Designing a minibinder for BEN domain-containing protein 5-like

The target is BEN domain-containing protein 5-like from Rhipicephalinae.

Target sequence: MAPHSGPSKDSLFVKDLLLGIWPKDQLKNRSLQGKRCPRFPDRPAKAPLTPWKVEVMRDCYRRRLQRQGIPETLMPAALKQLNHFVVEKLADLERLAKR

Starting binder: EEEIERELEKILEELEEIEKYSNGNSDDISIVFEKAFELIYKIVESGKPSKEIIAIILEIMIPLKEIPKKYNNYSAYYNKNVLQPVRFRFLSD

The two are predicted to dock like this:
């Protein structure tokens, strides 16, 4: 029987990077781009993660994709997945803080 | 520096091979971890590395954090000698 289910290795890699760069306390009430949430428009926009640190994280993920053999022509599309994983982790941390 | 970048990339490759194959050779694993700690320490002492160097260090830190946590003071050693210096010297605002 084939083993495993759970978060992808890419997802775990990004989530580990996020916590390596920022202490967990500094990730509370933060967003990737500082945009207002359309679902809750009367809430103020959250402060964005520091842009140069986001770029370092992006460089790490790019290097991982390169080691996996992702062709450079597909790299921009594959890199967009980083944003998804970051947003997901920030939402997870916000849910845990409300418990 | 280009030589430092090559050494860090070699360490990252060795750590990824250890993680991928899980072959159980503890002496080889210890040698790679000691190389990683020593090089990161030297970079911390030397000043501000390039963003490329910072990226490779962050990637190395992931497997370093996963060293067996059975050693009594490993978490404190990792925090003091790797995590805090990287955050406060390379990633502070």

Every structure and every effect on binding described here is computed, not measured.

How does the binder change D93N affect the favourability of binding?

Prediction: It goes down. Binder Asp93, in the terminal loop, makes a hydrogen bond to target Thr50 and a salt bridge to target Lys53. Neutral asparagine trades both for a backbone hydrogen bond to Lys53, and binder Lys65 loses its salt bridge to target Asp16. The missing charge pairs probably explain the drop. The starting binder remains the reference, the best design so far, on which each variant is built.

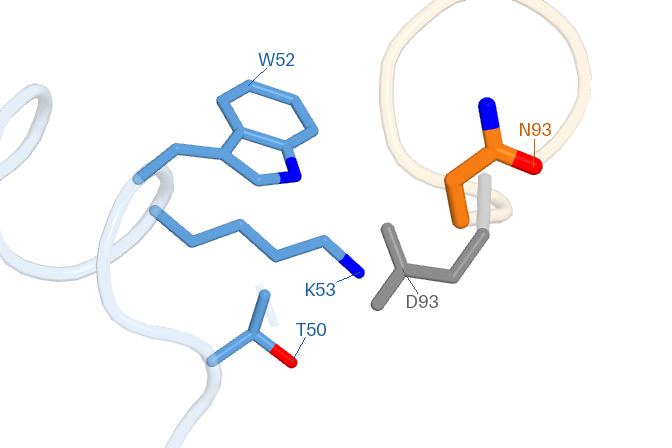
D93N with target Thr50, Trp52 and Lys53, showing the old side chain in gray, the new one in orange and the target in blue. These views use one predicted model apiece and draw its polar contacts as dashes; the discussion ignores those that don't recur across predictions.

Does I62Q+R87I match, exceed or fall short of the reference's binding?

Prediction: It falls short. In helix 3, binder Ile62 rests against target Phe13, Asp16 and Leu17, whereas polar glutamine keeps only Phe13. In helix 4, binder Arg87 hydrogen-bonds to the backbone of target Leu19 and Gly20 and lies against Pro23, whereas isoleucine just grazes Gly20. Binder Leu58 and Gln84 pick up contacts with Gly20, but binder Ile56 loses its packing against target Arg63. Either change could be responsible, and neither is kept.

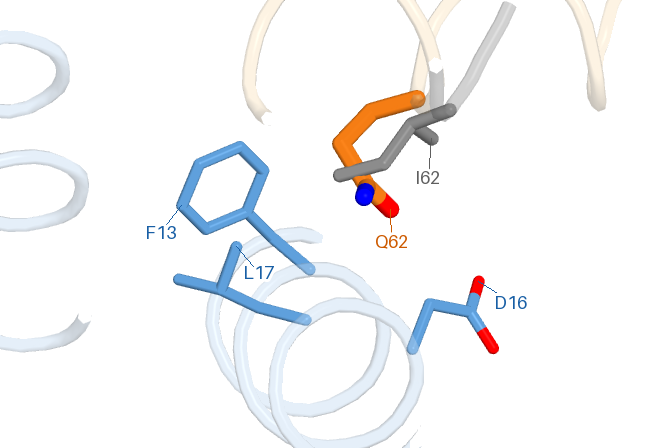
I62Q with target Phe13, Asp16 and Leu17.

Does the E59Q variant bind more or less avidly than the reference?

Prediction: Less avidly. Binder Glu59, in helix 3, lies against target Cys60 and Arg63 and forms salt bridges with Arg63 and Arg67. Glutamine keeps the packing and adds target Phe13, but offers only a hydrogen bond to Arg67 in place of the bridges. Charge seems to matter more than the extra contact, and Glu59 stays.

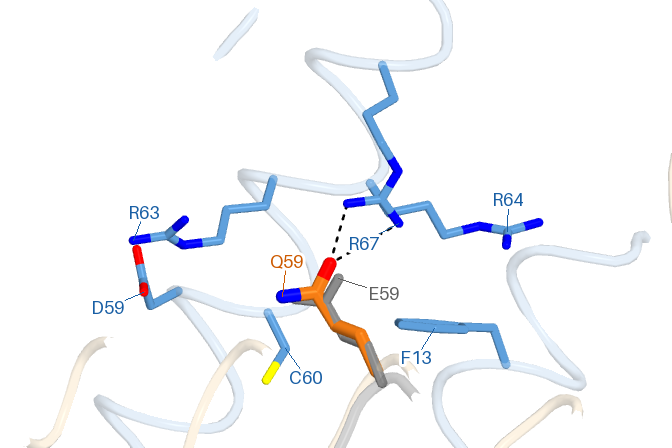
E59Q with target residues including Phe13, Cys60, Arg63 and Arg67.

Is binding preserved in the E52L+D93N variant?

Prediction: Preserved and improved. Binder Glu52, in helix 3, has no lasting target contact, while leucine brushes target Arg63. Binder Asn93 only skims target Thr50, Trp52 and Lys53, giving up the aspartate's hydrogen bond and salt bridge, and binder Lys65 again parts from target Asp16. Since D93N alone was unfavourable, the gain probably comes from the leucine, perhaps through contact with the arginine's hydrocarbon stem. Both changes enter the reference.

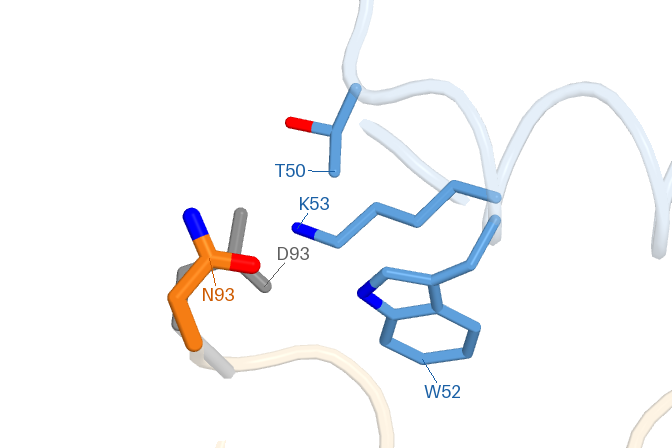
D93N with target Thr50, Trp52 and Lys53.

Which better describes the E66M variant, a stronger binder than the reference or a weaker one?

Prediction: A stronger binder. Binder Glu66, in helix 3, holds a negative charge close to target Asp16, which is also negative. Uncharged methionine touches Asp16 only lightly, so relief of repulsion is a likelier explanation than new packing. Met66 is carried forward.

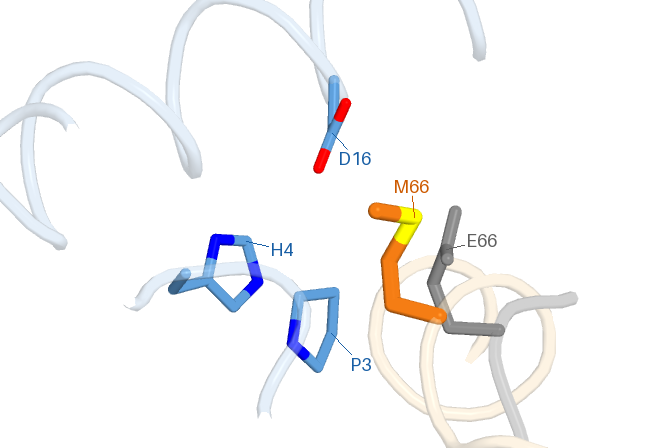
E66M with target Pro3, His4 and Asp16.

What does E59D do to the favourability of binding?

Prediction: It drops sharply. The variant cannot be placed on the target with confidence, so its contacts are unknown. Aspartate keeps the charge of binder Glu59 but is one carbon shorter, and may be unable to reach target Arg63 and Arg67 while lying against Cys60. The reference is unchanged.

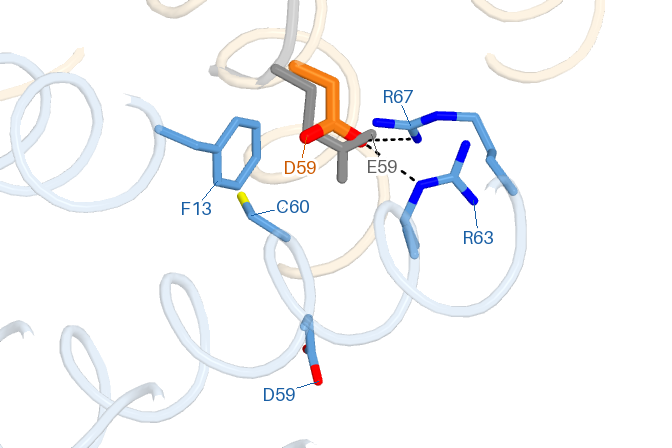
E59D with target residues including Cys60, Arg63 and Arg67.

Does L83V+L91E retain, exceed or fall short of the reference's binding?

Prediction: It falls far short. Both positions are in helix 4. Binder Leu83 covers target Gly20, a contact the shorter valine loses. Binder Leu91 nestles against target Ile21 and Trp52 and makes a backbone hydrogen bond to Lys53, whereas glutamate merely grazes Lys53. New backbone hydrogen bonds, from binder Phe90 to target Lys53 and binder Asn93 to target Thr50, do not compensate. Lost nonpolar packing is the likely cause, though the blame cannot be divided. Both leucines stay.

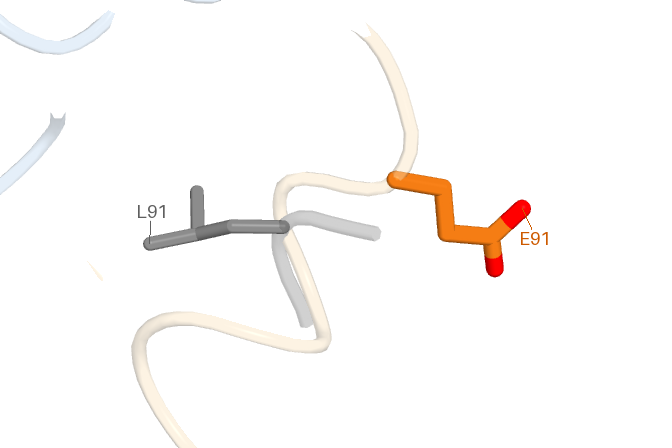
L91E, with the old binder laid onto the new pose and no target residue close enough to draw.

Does the Y74P variant hold the target more or less tightly than the reference?

Prediction: Far less tightly. Binder Tyr74 has no persistent target contact, yet the variant yields no reliable bound arrangement. Proline lacks the backbone hydrogen needed for helical hydrogen bonding, so it may distort helix 4, which carries binder Leu83, Arg87 and Leu91. The change is dropped.

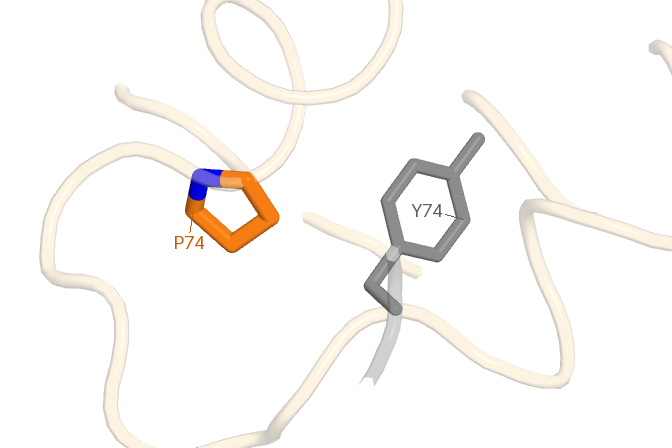
Y74P, with the variant laid onto the earlier design's pose and no target residue close enough to draw.

Is binding preserved with R87K+F90L?

Prediction: No, it is reduced. In this reference, binder Arg87 hydrogen-bonds to the backbone of target Leu19, Gly20 and Trp22 and leans on Pro23. Lysine engages only Gly20. Binder position 90, also in helix 4, skims target Trp52 with either side chain. Elsewhere, binder Ile54 gains contact with target Val56, and binder Ile62 loses target Phe13. Arginine's broad head probably spans backbone carbonyls that lysine cannot, although F90L may contribute to the loss. Neither change is kept.

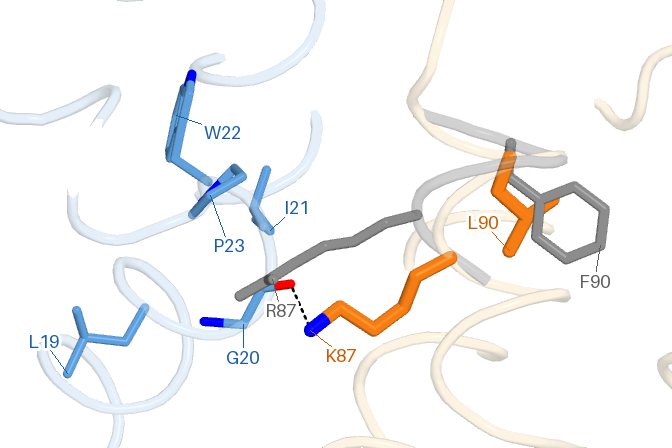
R87K+F90L with target Leu19, Gly20, Ile21, Trp22 and Pro23.

Made on the present reference, does E59Q give a stronger binder or a weaker one?

Prediction: A much weaker one. This time no trustworthy model of the complex emerges. Removing the charge that pairs binder Glu59 with target Arg63 and Arg67 is again the likely cause, but the contacts do not explain why the penalty is larger here. Glu59 remains.

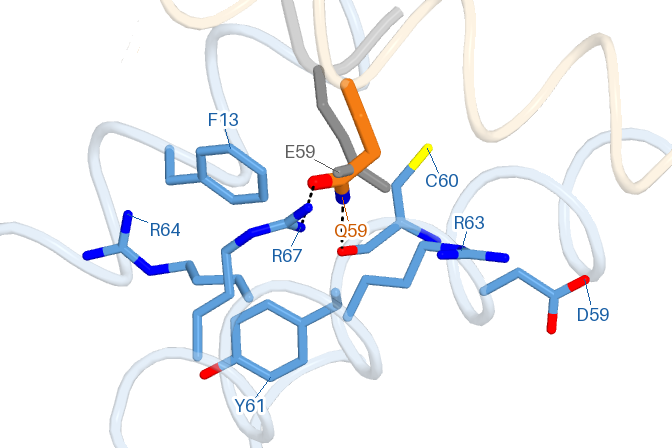
E59Q with target residues including Cys60, Tyr61, Arg63 and Arg67.

How does I56V affect the favourability of binding?

Prediction: It goes down. Binder Ile56, in helix 3, presses against target Arg63, while valine, smaller by a methyl group, hardly reaches it. That arginine appears to offer a useful packing surface as well as a charge. The reference keeps isoleucine.

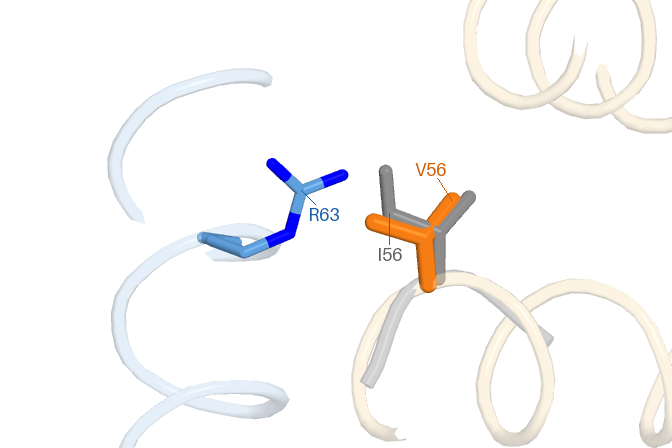
I56V with target Arg63.

Does K69R match, exceed or fall short of the reference's binding?

Prediction: It exceeds it. Binder position 69 lies in a loop, and neither lysine nor arginine makes sustained contact with the target. The positive charge is conserved, and the contacts do not explain the gain. Arg69 joins the reference.

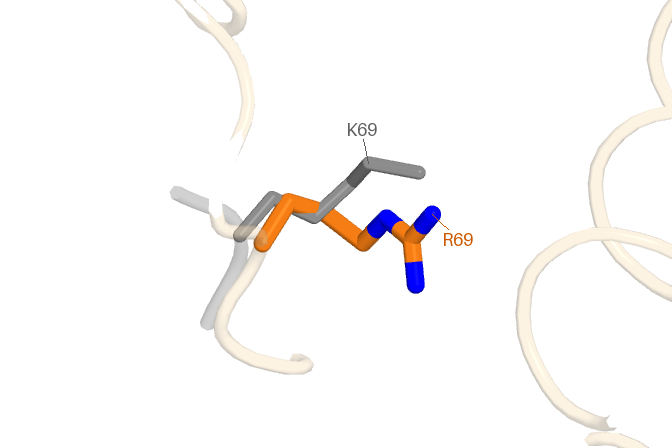
K69R, with no target residue close enough to draw.

Does the K48G+L83I variant bind more or less avidly than the reference?

Prediction: Far less avidly. Binder Lys48 sits in a loop without a steady target partner, while binder Leu83 rests on target Gly20. The variant's placement is too uncertain to assign contacts. Glycine could loosen the loop and isoleucine could fit poorly over Gly20, but this pair alone cannot separate those possibilities. Both changes are set aside.

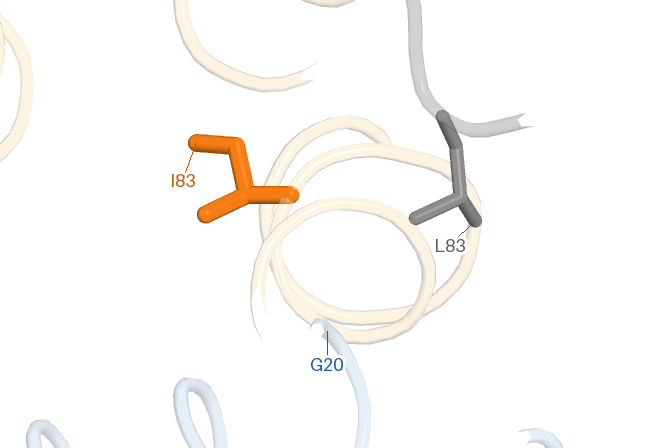
L83I with target Gly20, the variant laid onto the earlier design's pose.

Is binding preserved in the E59Q+P85K variant?

Prediction: No, it is greatly reduced. There is no dependable bound structure to inspect. Binder Pro85, in helix 4, has no regular target contact, whereas binder Glu59 bridges target Arg63 and Arg67. Given its earlier effects, E59Q could account for the loss by itself, and the effect of P85K remains unknown. The reference stands.

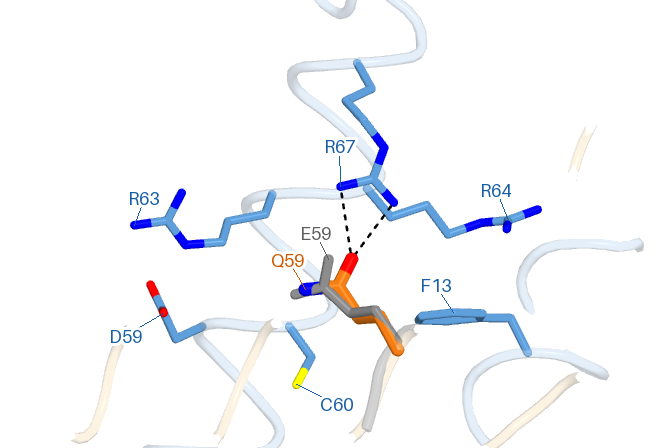
E59Q with target residues including Cys60, Arg63, Arg64 and Arg67.

Is the E13S variant a stronger binder than the reference or a weaker one?

Prediction: Neither, as it binds about equally well. Binder position 13, in helix 1, has no lasting target contact as glutamate or serine, which may explain its tolerance. A hydrogen bond appears between binder Asn93 and target Thr50 without evident benefit. The change is not carried forward.

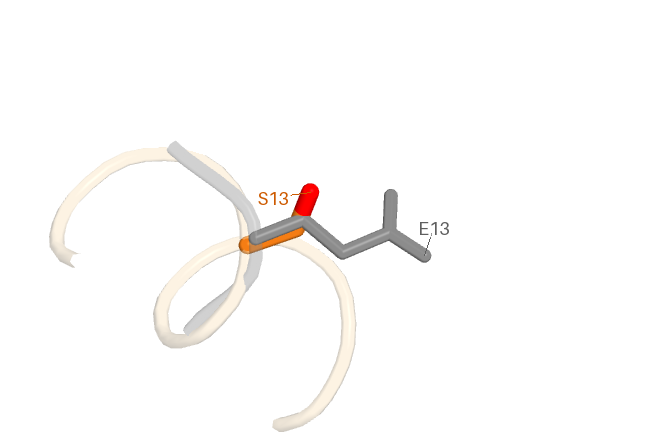
E13S, with no target residue close enough to draw.

What does A55V do to the favourability of binding?

Prediction: It falls steeply. Binder Ala55, in helix 3, lightly touches target Val56 and Cys60. Valine sits more firmly against Cys60, and binder Lys65 gains contact with target Asp16. However, binder Glu16 and Ile56 lose their packing against target Arg67 and Arg63, respectively. The bulkier side chain may act as a wedge in a closely fitting spot. Alanine stays.

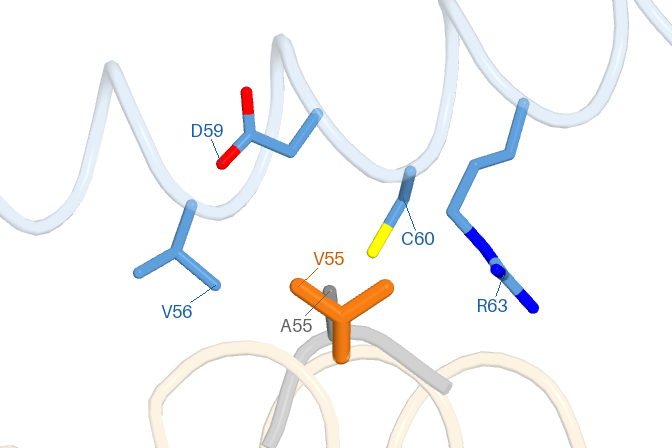
A55V with target Val56, Asp59, Cys60 and Arg63.

Does L83I on its own retain, exceed or fall short of the reference's binding?

Prediction: It falls far short. Isoleucine loses the contact that binder Leu83 makes with target Gly20, and a restored salt bridge from binder Lys65 to target Asp16 does not offset the loss. Like valine, isoleucine branches next to the backbone, which may keep it from reaching the surface that the glycine leaves exposed. This change could therefore suffice to explain the K48G+L83I result. Leu83 is retained.

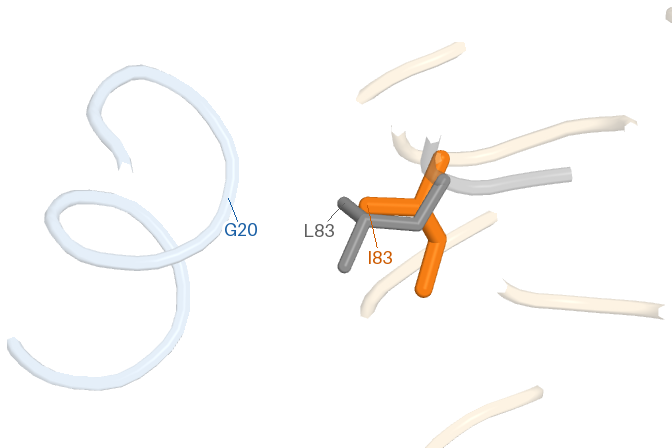
L83I with target Gly20.

The best design overall carries E52L+E66M+K69R+D93N. It is predicted to bind far better than the starting binder, with a confidently modelled interface.

Final binder: EEEIERELEKILEELEEIEKYSNGNSDDISIVFEKAFELIYKIVESGKPSKLIIAIILEIMIPLKMIPRKYNNYSAYYNKNVLQPVRFRFLSN

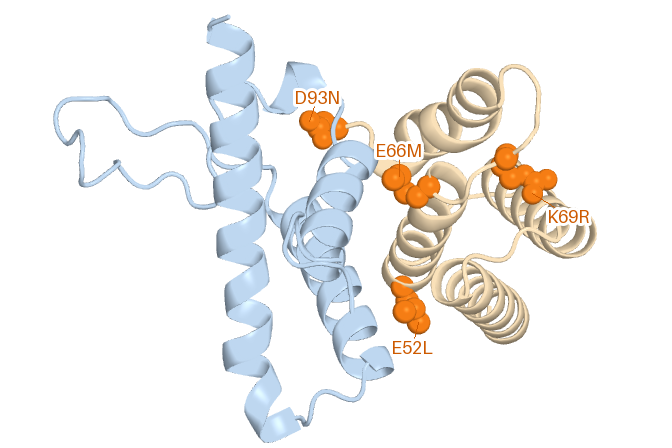
The whole final complex, with the target in pale blue, the binder in pale orange and the side chains that differ from the start as orange spheres.

For this target, the predictions favour a binder that meets target Arg63 and Arg67 with both negative charge and nonpolar packing. Binder Glu59 pairs with both arginines and appears to need its length as well as its charge. Binder Glu9 and Glu16 add salt bridges to Arg63 and Arg67, respectively, while binder Leu52 and Ile56 lie against Arg63. Helix 3 also supplies hydrophobic Leu58 against target Ile21 and Cys60, and Ile62 against target Phe13, Asp16 and Leu17. A small side chain is favoured at binder position 55, and an uncharged one at position 66.

On binder helix 4, the predictions favour Leu83 over target Gly20, Arg87 for hydrogen bonds to the backbone of target Leu19, Gly20 and Trp22, and Leu91 against target Ile21 and Trp52, although positions 87 and 91, like 62, were changed only in pairs. They argue against neutralising or shortening binder Glu59, trimming Ile56, enlarging Ala55, using isoleucine or valine at position 83, putting proline at position 74, and placing a negative charge beside target Asp16.